# A nanobody on the helical face of HigB

The surface covered by this nanobody is a helical patch of HigB, a bacterial mRNA interferase, where tyrosines and aliphatic side chains lie among charged ones.

Target sequence: MGETILRIISKKKLRDYYLSNVQAEIPLTERYYKMLDAKAANIFELRQVFNSVDSVYGYTVFNVGGNNYRLITAIHYNTQTCYVRTIWTHAEYDKSINKDKLKRGDL

Starting nanobody: QVQLVESGGGLVQAGGSLRLSCAASGRIIVFYVMGWYRQAPGKQRELVAAISRDGRTKYGDFVKGRFTISRGNAKNTVYLQMNSLSVEDTAVYYCAAIRPLFGIGDLDDESDYLYWGQGTQVTVSS

Structure prediction before any mutation:
């Protein structure tokens, strides 16, 4: 059977973001390739690969580019699939309207 | 930002060879698909060769085995070895790089995800 590679859906959302947010190009690209190689069955194992990743209201939230960006994902460990939901700046993530979106699952 | 600087163009006799080099700058250039396009006067720019991050290659149909693209060990330089040149190969040759998270199959799409060099003239005399 061999290795399970975390599938990332969708690469397009990452591309679209950095085309409009030039400073995110490098950190999102580096993170994409690191995530593509990740093997984790749960959040605890994922934290052994990524120091700054948290589970928040059922989403998996990565710090990207130091503290500049939050990559909001939904990871299905049983299928090893990572759905990219949105990318926010640190400031956007801290806004109450966006925290409410996380709480409601409106991503 | 990616900057691309070509070198190695010039005048060469038909049947001869040239080697083009493209030096690329940028922190993550190793993730880019890089390649060469050419444009003769009055013609559309066309793909000559491309090489992906993992070393996969693609060539334009007109190349017919005469050209070879390669990438330096540090992956910030690409080379185009051009053999058996003919007058029909006369053109400005441009180094190009696809922005990250696009693949070698995206080379036919637009423009906003490609970085371009300034071009180097190749002239093949009969």
């Amino acid at each position: 059977m061999g290795e399970t590679i975390l599938r990332i859906i969708s690469k397009k959302k990452l591309r679209d973001y950095y085309l409009s947010n030039v400073q995110a190009e490098i950190p999102l690209t580096e993170r994409y390739y690191k995530m593509l190689d990740a093997k984790a069955a749960n959040i605890f194992e994922l934290r052994q690969v990524f120091n700054s990743v948290d589970s928040v209201y059922g989403y998996t939230v990565f710090n990207v580019g130091g503290n500049n960006y939050r990559l909001i994902t939904a990871i299905h460990y049983n299928t090893q699939t990572c759905y990219v939901r949105t990318i926010w700046t640190h400031a956007e993530y801290d806004k109450s309207i966006n925290k409410d979106k996380l709480k409601r699952g409106d991503l | 930002q990616v900057q691309l600087v070509e070198s190695g163009g010039g005048l060469v006799q038909a049947g001869g060879s040239l080697r083009l080099s493209c030096a690329a700058s940028g922190r993550i250039i190793v993730f880019y698909v890089m390649g060469w396009y050419r444009q003769a006067p009055g013609k559309q720019r066309e793909l000559v060769a491309a090489i992906s991050r993992d070393g996969r290659t693609k060539y334009g149909d007109f190349v017919k085995g005469r050209f070879t693209i390669s990438r330096g060990n540090a992956k910030n330089t690409v080379y185009l070895q051009m053999n058996s040149l003919s007058v029909e190969d006369t053109a400005v040759y441009y180094c190009a790089a696809i922005r990250p998270l696009f693949g070698i199959g995206d080379l036919d799409d637009e423009s906003d995800y490609l970085y371009w060099g300034q071009g180097t003239q190749v002239t093949v005399s009969s």

Each design makes a swap in the incumbent, the best nanobody so far, and is compared with it. All structures and verdicts here come from computed predictions of the interface, not from measurements. Residues are numbered sequentially along each chain, without an antibody numbering scheme.

## CDR3 and CDR1 against the helices

What does R99P do in CDR3, where Arg99 rests against target Tyr18 and forms a salt bridge with target Glu25?

Result: Predicted binding is much stronger, and this design becomes the incumbent. Pro99 only grazes Tyr18. In CDR1, Arg27 gains contact with target Val22 and a salt bridge to Glu25, while Phe31 trades target Tyr33 for Ile26. The compact, rigid proline may hold the loop in a shape that suits the helices.

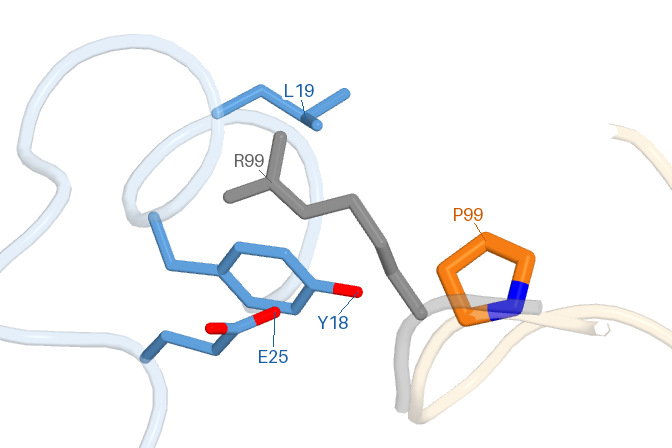
The R99P swap, with the old side chain in gray, the new one in orange, and target Tyr18, Leu19 and Glu25 in blue. Only one of the repeated predictions is pictured each time, with dashes for its possible hydrogen bonds; the description keeps to bonds found in a majority of the models.

How does F31T fare in CDR1, where Phe31 lies across target Ile26, Thr29 and Glu30?

Result: The swap is predicted to impair binding. Thr31 reaches only Thr29, probably because it is too short to cover the stretch of helix that the ring spans.

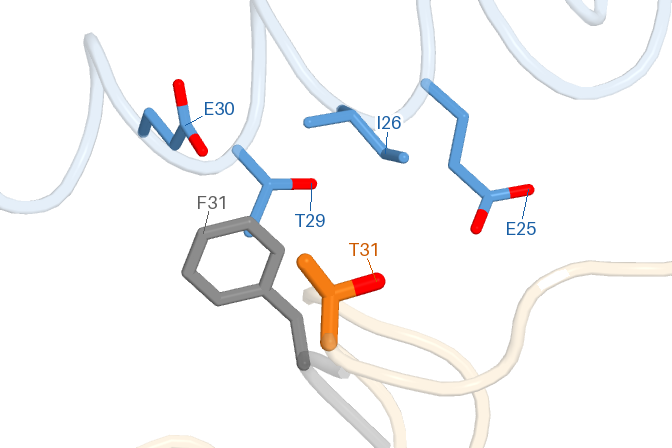
F31T beside target Glu25, Ile26, Thr29 and Glu30.

What about I28T, at a CDR1 residue that touches target Ile26?

Result: Predicted binding is about the same, so the incumbent keeps Ile28. Thr28 still meets Ile26, and binder Phe31 picks up target Tyr33. Either branched side chain seems able to supply this contact.

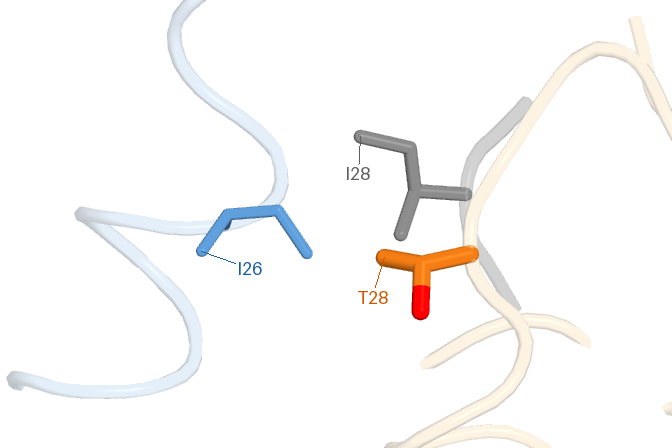
I28T next to target Ile26.

In CDR3, Phe102 leans on target Arg15. What follows from F102Q?

Result: The design underperforms in silico. Gln102 hardly reaches Arg15, although binder Tyr32 now sits against target Glu25. A flexible, polar amide is probably a poor substitute for a flat ring alongside arginine.

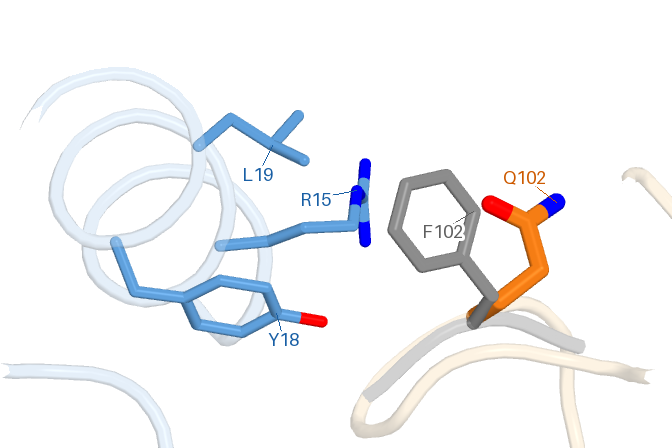
F102Q with target Arg15, Tyr18 and Leu19.

And if F102L puts an aliphatic side chain in place of that ring on target Arg15?

Result: Predicted binding is weaker. Leu102 keeps the Arg15 contact, and binder Tyr32 again settles against target Glu25, so the contacts alone do not explain the drop. Arginine may prefer an aromatic face, which allows a cation–π interaction.

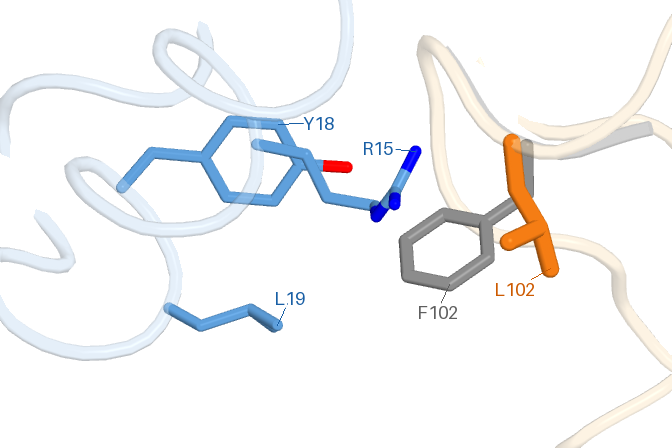
F102L with target Arg15, Tyr18 and Leu19.

What happens when F31R brings a positive charge to the spot where binder Phe31 covers target Ile26, Thr29 and Glu30?

Result: The predicted effect is strongly negative, and the nanobody cannot be placed reliably on the target. Arginine could in principle pair with Glu30, but this spot appears to favor a broad nonpolar surface.

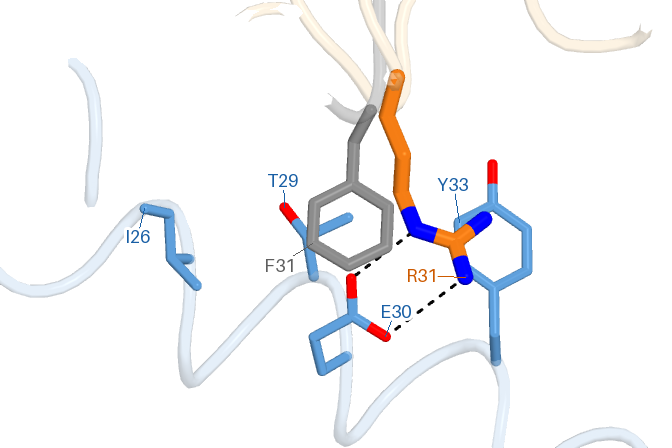
F31R among target Ile26, Thr29, Glu30 and Tyr33.

Pro100 in CDR3 nestles among target Tyr18, Glu25 and Thr29, and its backbone forms a hydrogen bond with Tyr18. How does P100W compare?

Result: It is predicted to diminish binding sharply. The modelled complex is too uncertain to give new contacts. Tryptophan probably crowds a snug site while removing proline's restraint on the backbone.

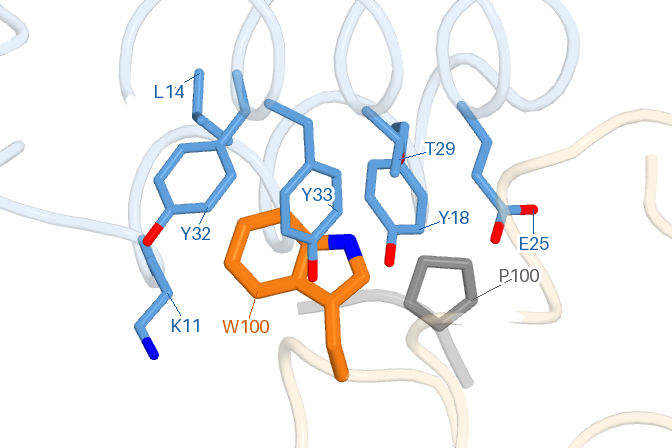
P100W with nearby target residues, including Tyr18, Glu25 and Thr29.

Binder Leu101 contacts target Lys11, Leu14, Tyr18 and Tyr32, with a backbone hydrogen bond to target Arg15. What does L101I change?

Result: Predicted binding is far weaker, with no dependable bound arrangement. The two side chains are isomers, which points to shape: branching next to the backbone may keep isoleucine from seating between the helices.

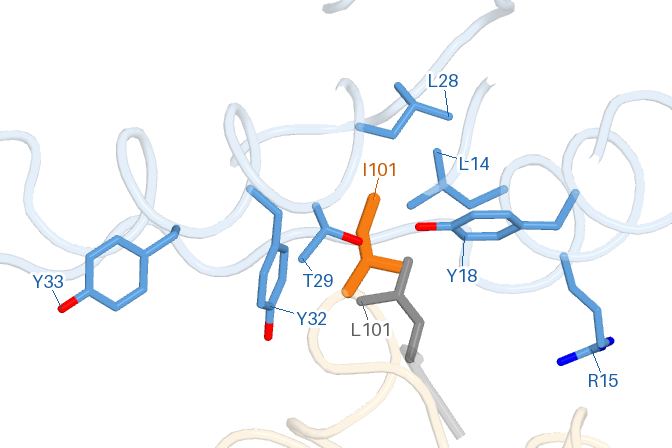
L101I amid target residues including Leu14, Arg15, Tyr18 and Tyr32.

## CDR2 beside target Tyr33

What is the effect of R53H, given that binder Arg53 both lies against target Tyr33 and forms a hydrogen bond with it?

Result: The swap is predicted to improve binding and joins R99P in the incumbent. His53 stays against Tyr33 without the hydrogen bond, and binder Phe31 now touches that tyrosine too. The shorter histidine may let both rings gather around it.

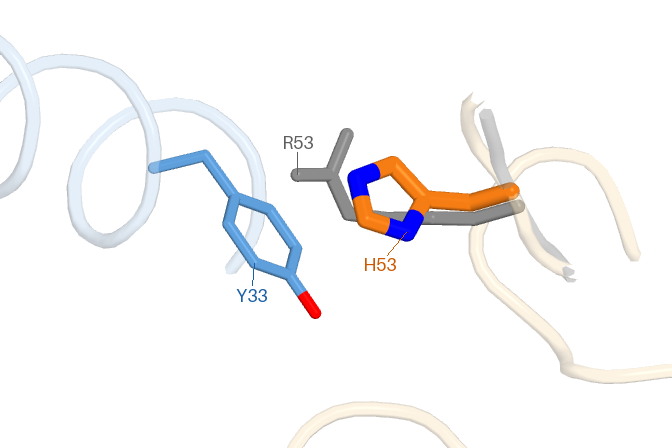
R53H next to target Tyr33.

## The CDR3 loop and position 31 of CDR1

How does L101I behave with His53 in place, when binder Leu101 touches target Lys11, Leu14, Arg15, Tyr18 and Tyr32 and keeps its backbone bond to Arg15?

Result: Once more the design badly underperforms in silico, and its placement is uncertain. The apparent need for leucine's shape persists despite the change in CDR2.

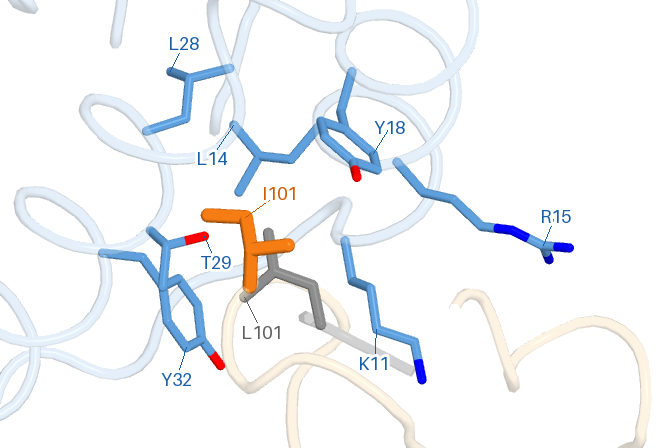
L101I with target residues including Lys11, Leu14, Arg15, Tyr18 and Tyr32.

What if P100M sets a flexible chain where binder Pro100 meets target Tyr18, Glu25 and Thr29 and bonds to Tyr18 through its backbone?

Result: This is predicted to impair binding severely, and no trustworthy complex emerges. Methionine is slimmer than tryptophan, so the pair of outcomes suggests that proline's compactness and fixed backbone matter more than hydrophobicity.

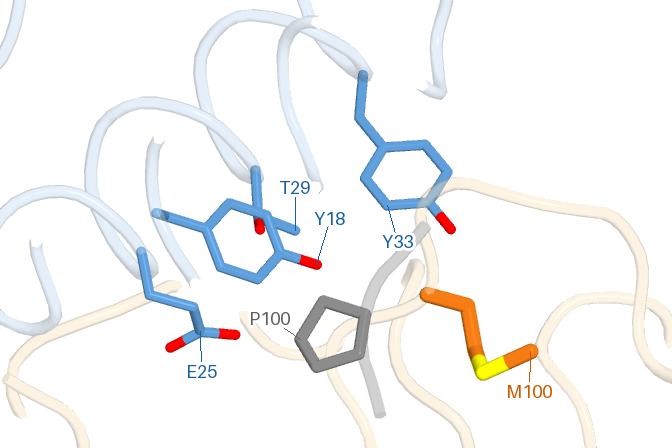
P100M among target Tyr18, Glu25, Thr29 and Tyr33.

How does F102V, a small branched replacement for the binder's ring on target Arg15, turn out?

Result: The predicted effect is negative. Valine merely brushes target Lys11 and Arg15. Like glutamine and leucine, it lacks the aromatic face that seems to suit this arginine.

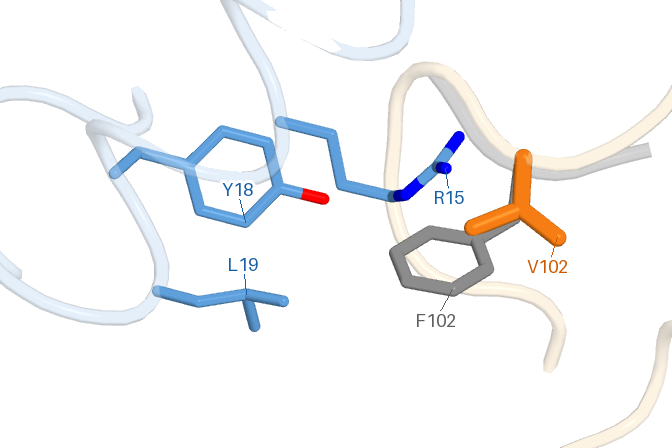
F102V with target Arg15, Tyr18 and Leu19.

Binder Phe31 now spans target Ile26, Thr29, Glu30 and Tyr33. What comes of F31S?

Result: Predicted binding is much weaker, and the model gives no clear position for the nanobody. Small, polar serine presumably leaves most of this patch uncovered.

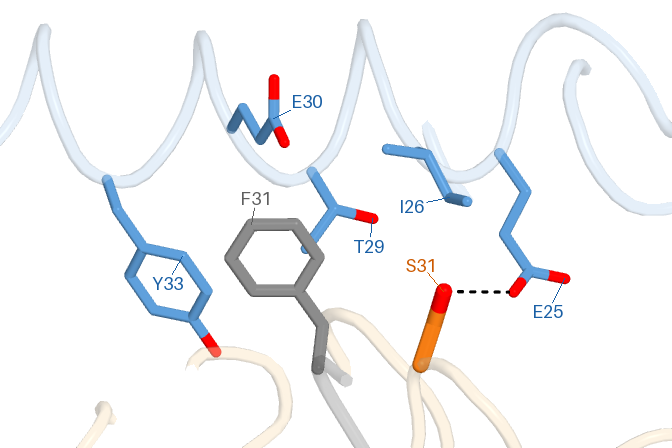
F31S beside target Glu25, Ile26, Thr29, Glu30 and Tyr33.

What does L101G do at the binder residue that sits among target Lys11, Leu14, Arg15, Tyr18 and Tyr32?

Result: It is predicted to diminish binding greatly, leaving no reliable contacts to inspect. Glycine could in principle keep the backbone hydrogen bond to Arg15, but it likely empties the pocket and loosens the loop.

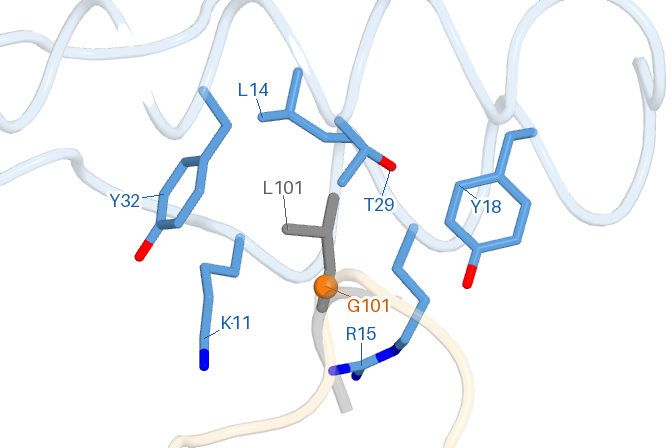
L101G laid onto the earlier design's pose, with target Lys11, Leu14, Arg15, Tyr18, Thr29 and Tyr32.

Binder Pro99 makes only glancing contact with target Tyr18. How does an aromatic ring fare there, in P99Y?

Result: The predicted effect is strongly negative, and the bound geometry is unresolved. Both tyrosine and arginine rank far below proline, which suggests that this position serves mainly to shape the loop.

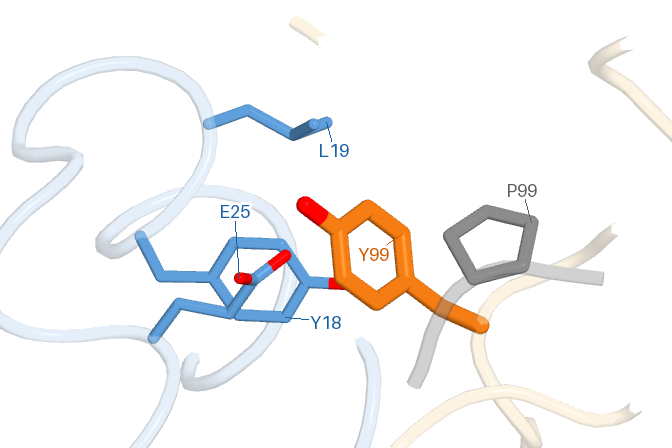
P99Y laid onto the earlier design's pose, with target Tyr18, Leu19 and Glu25.

## CDR2 away from the contact surface

What about S52T, at a binder serine that has no lasting contact with the target?

Result: The design outperforms the incumbent in silico and replaces it. Thr52 makes no steady contact either, and binder Gly103 loses a backbone hydrogen bond to target Lys11, so the contacts do not explain the gain. The added methyl group might steady CDR2 next to His53.

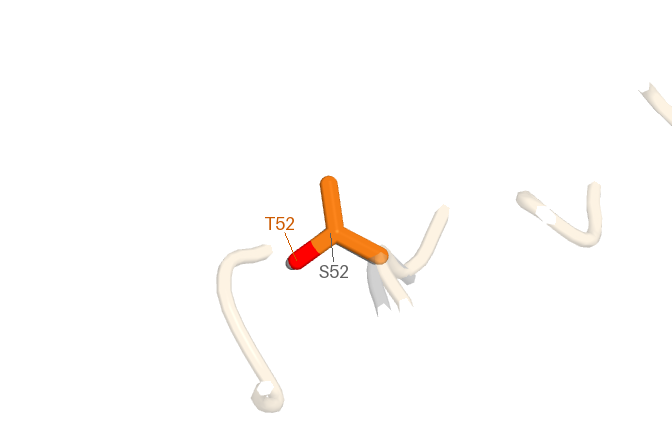
S52T, with no target residue close enough to be drawn.

## The interface as a whole

The best design overall is S52T/R53H/R99P. Its predicted binding is far stronger than that of the starting nanobody, and its interface is modelled with confidence.

Final nanobody: QVQLVESGGGLVQAGGSLRLSCAASGRIIVFYVMGWYRQAPGKQRELVAAITHDGRTKYGDFVKGRFTISRGNAKNTVYLQMNSLSVEDTAVYYCAAIPPLFGIGDLDDESDYLYWGQGTQVTVSS

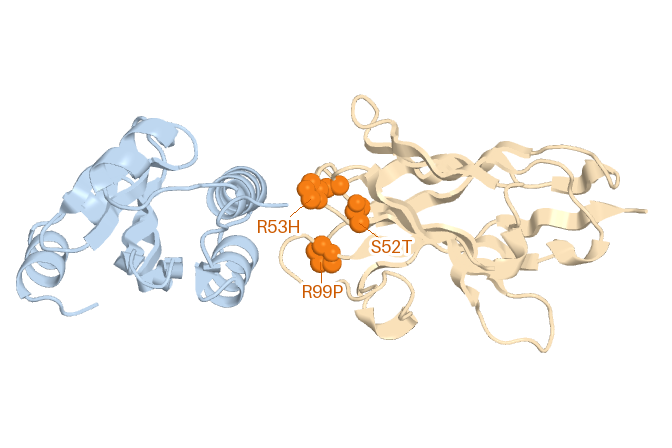
The final complex, with the target in pale blue, the binder in pale orange, and side chains that differ from the start as orange spheres.

Against this face of HigB, the predictions favor a CDR3 built on Pro99, Pro100, Leu101 and Phe102. Pro99 probably sets the loop's shape, while Pro100 fits against target Tyr18, Glu25 and Thr29. Leu101 fills the site lined by target Lys11, Leu14, Arg15, Tyr18 and Tyr32, and Phe102 offers Arg15 an aromatic ring. The loop's backbone adds hydrogen bonds to target Tyr18 and Arg15.

In CDR1, they favor a broad nonpolar ring at position 31, covering target Ile26, Thr29, Glu30 and Tyr33, while position 28 accepts isoleucine or threonine. Binder Arg27 and Tyr32 provide polar partners for target Glu25, although no swap tests them. In CDR2, histidine at 53 is preferred to arginine beside target Tyr33, and threonine at 52 to serine.

The predictions weigh most heavily against larger side chains in place of either proline, isoleucine or glycine at 101, and arginine or serine at 31. Threonine at 31 and the nonaromatic replacements at 102 carry a smaller but clear predicted cost.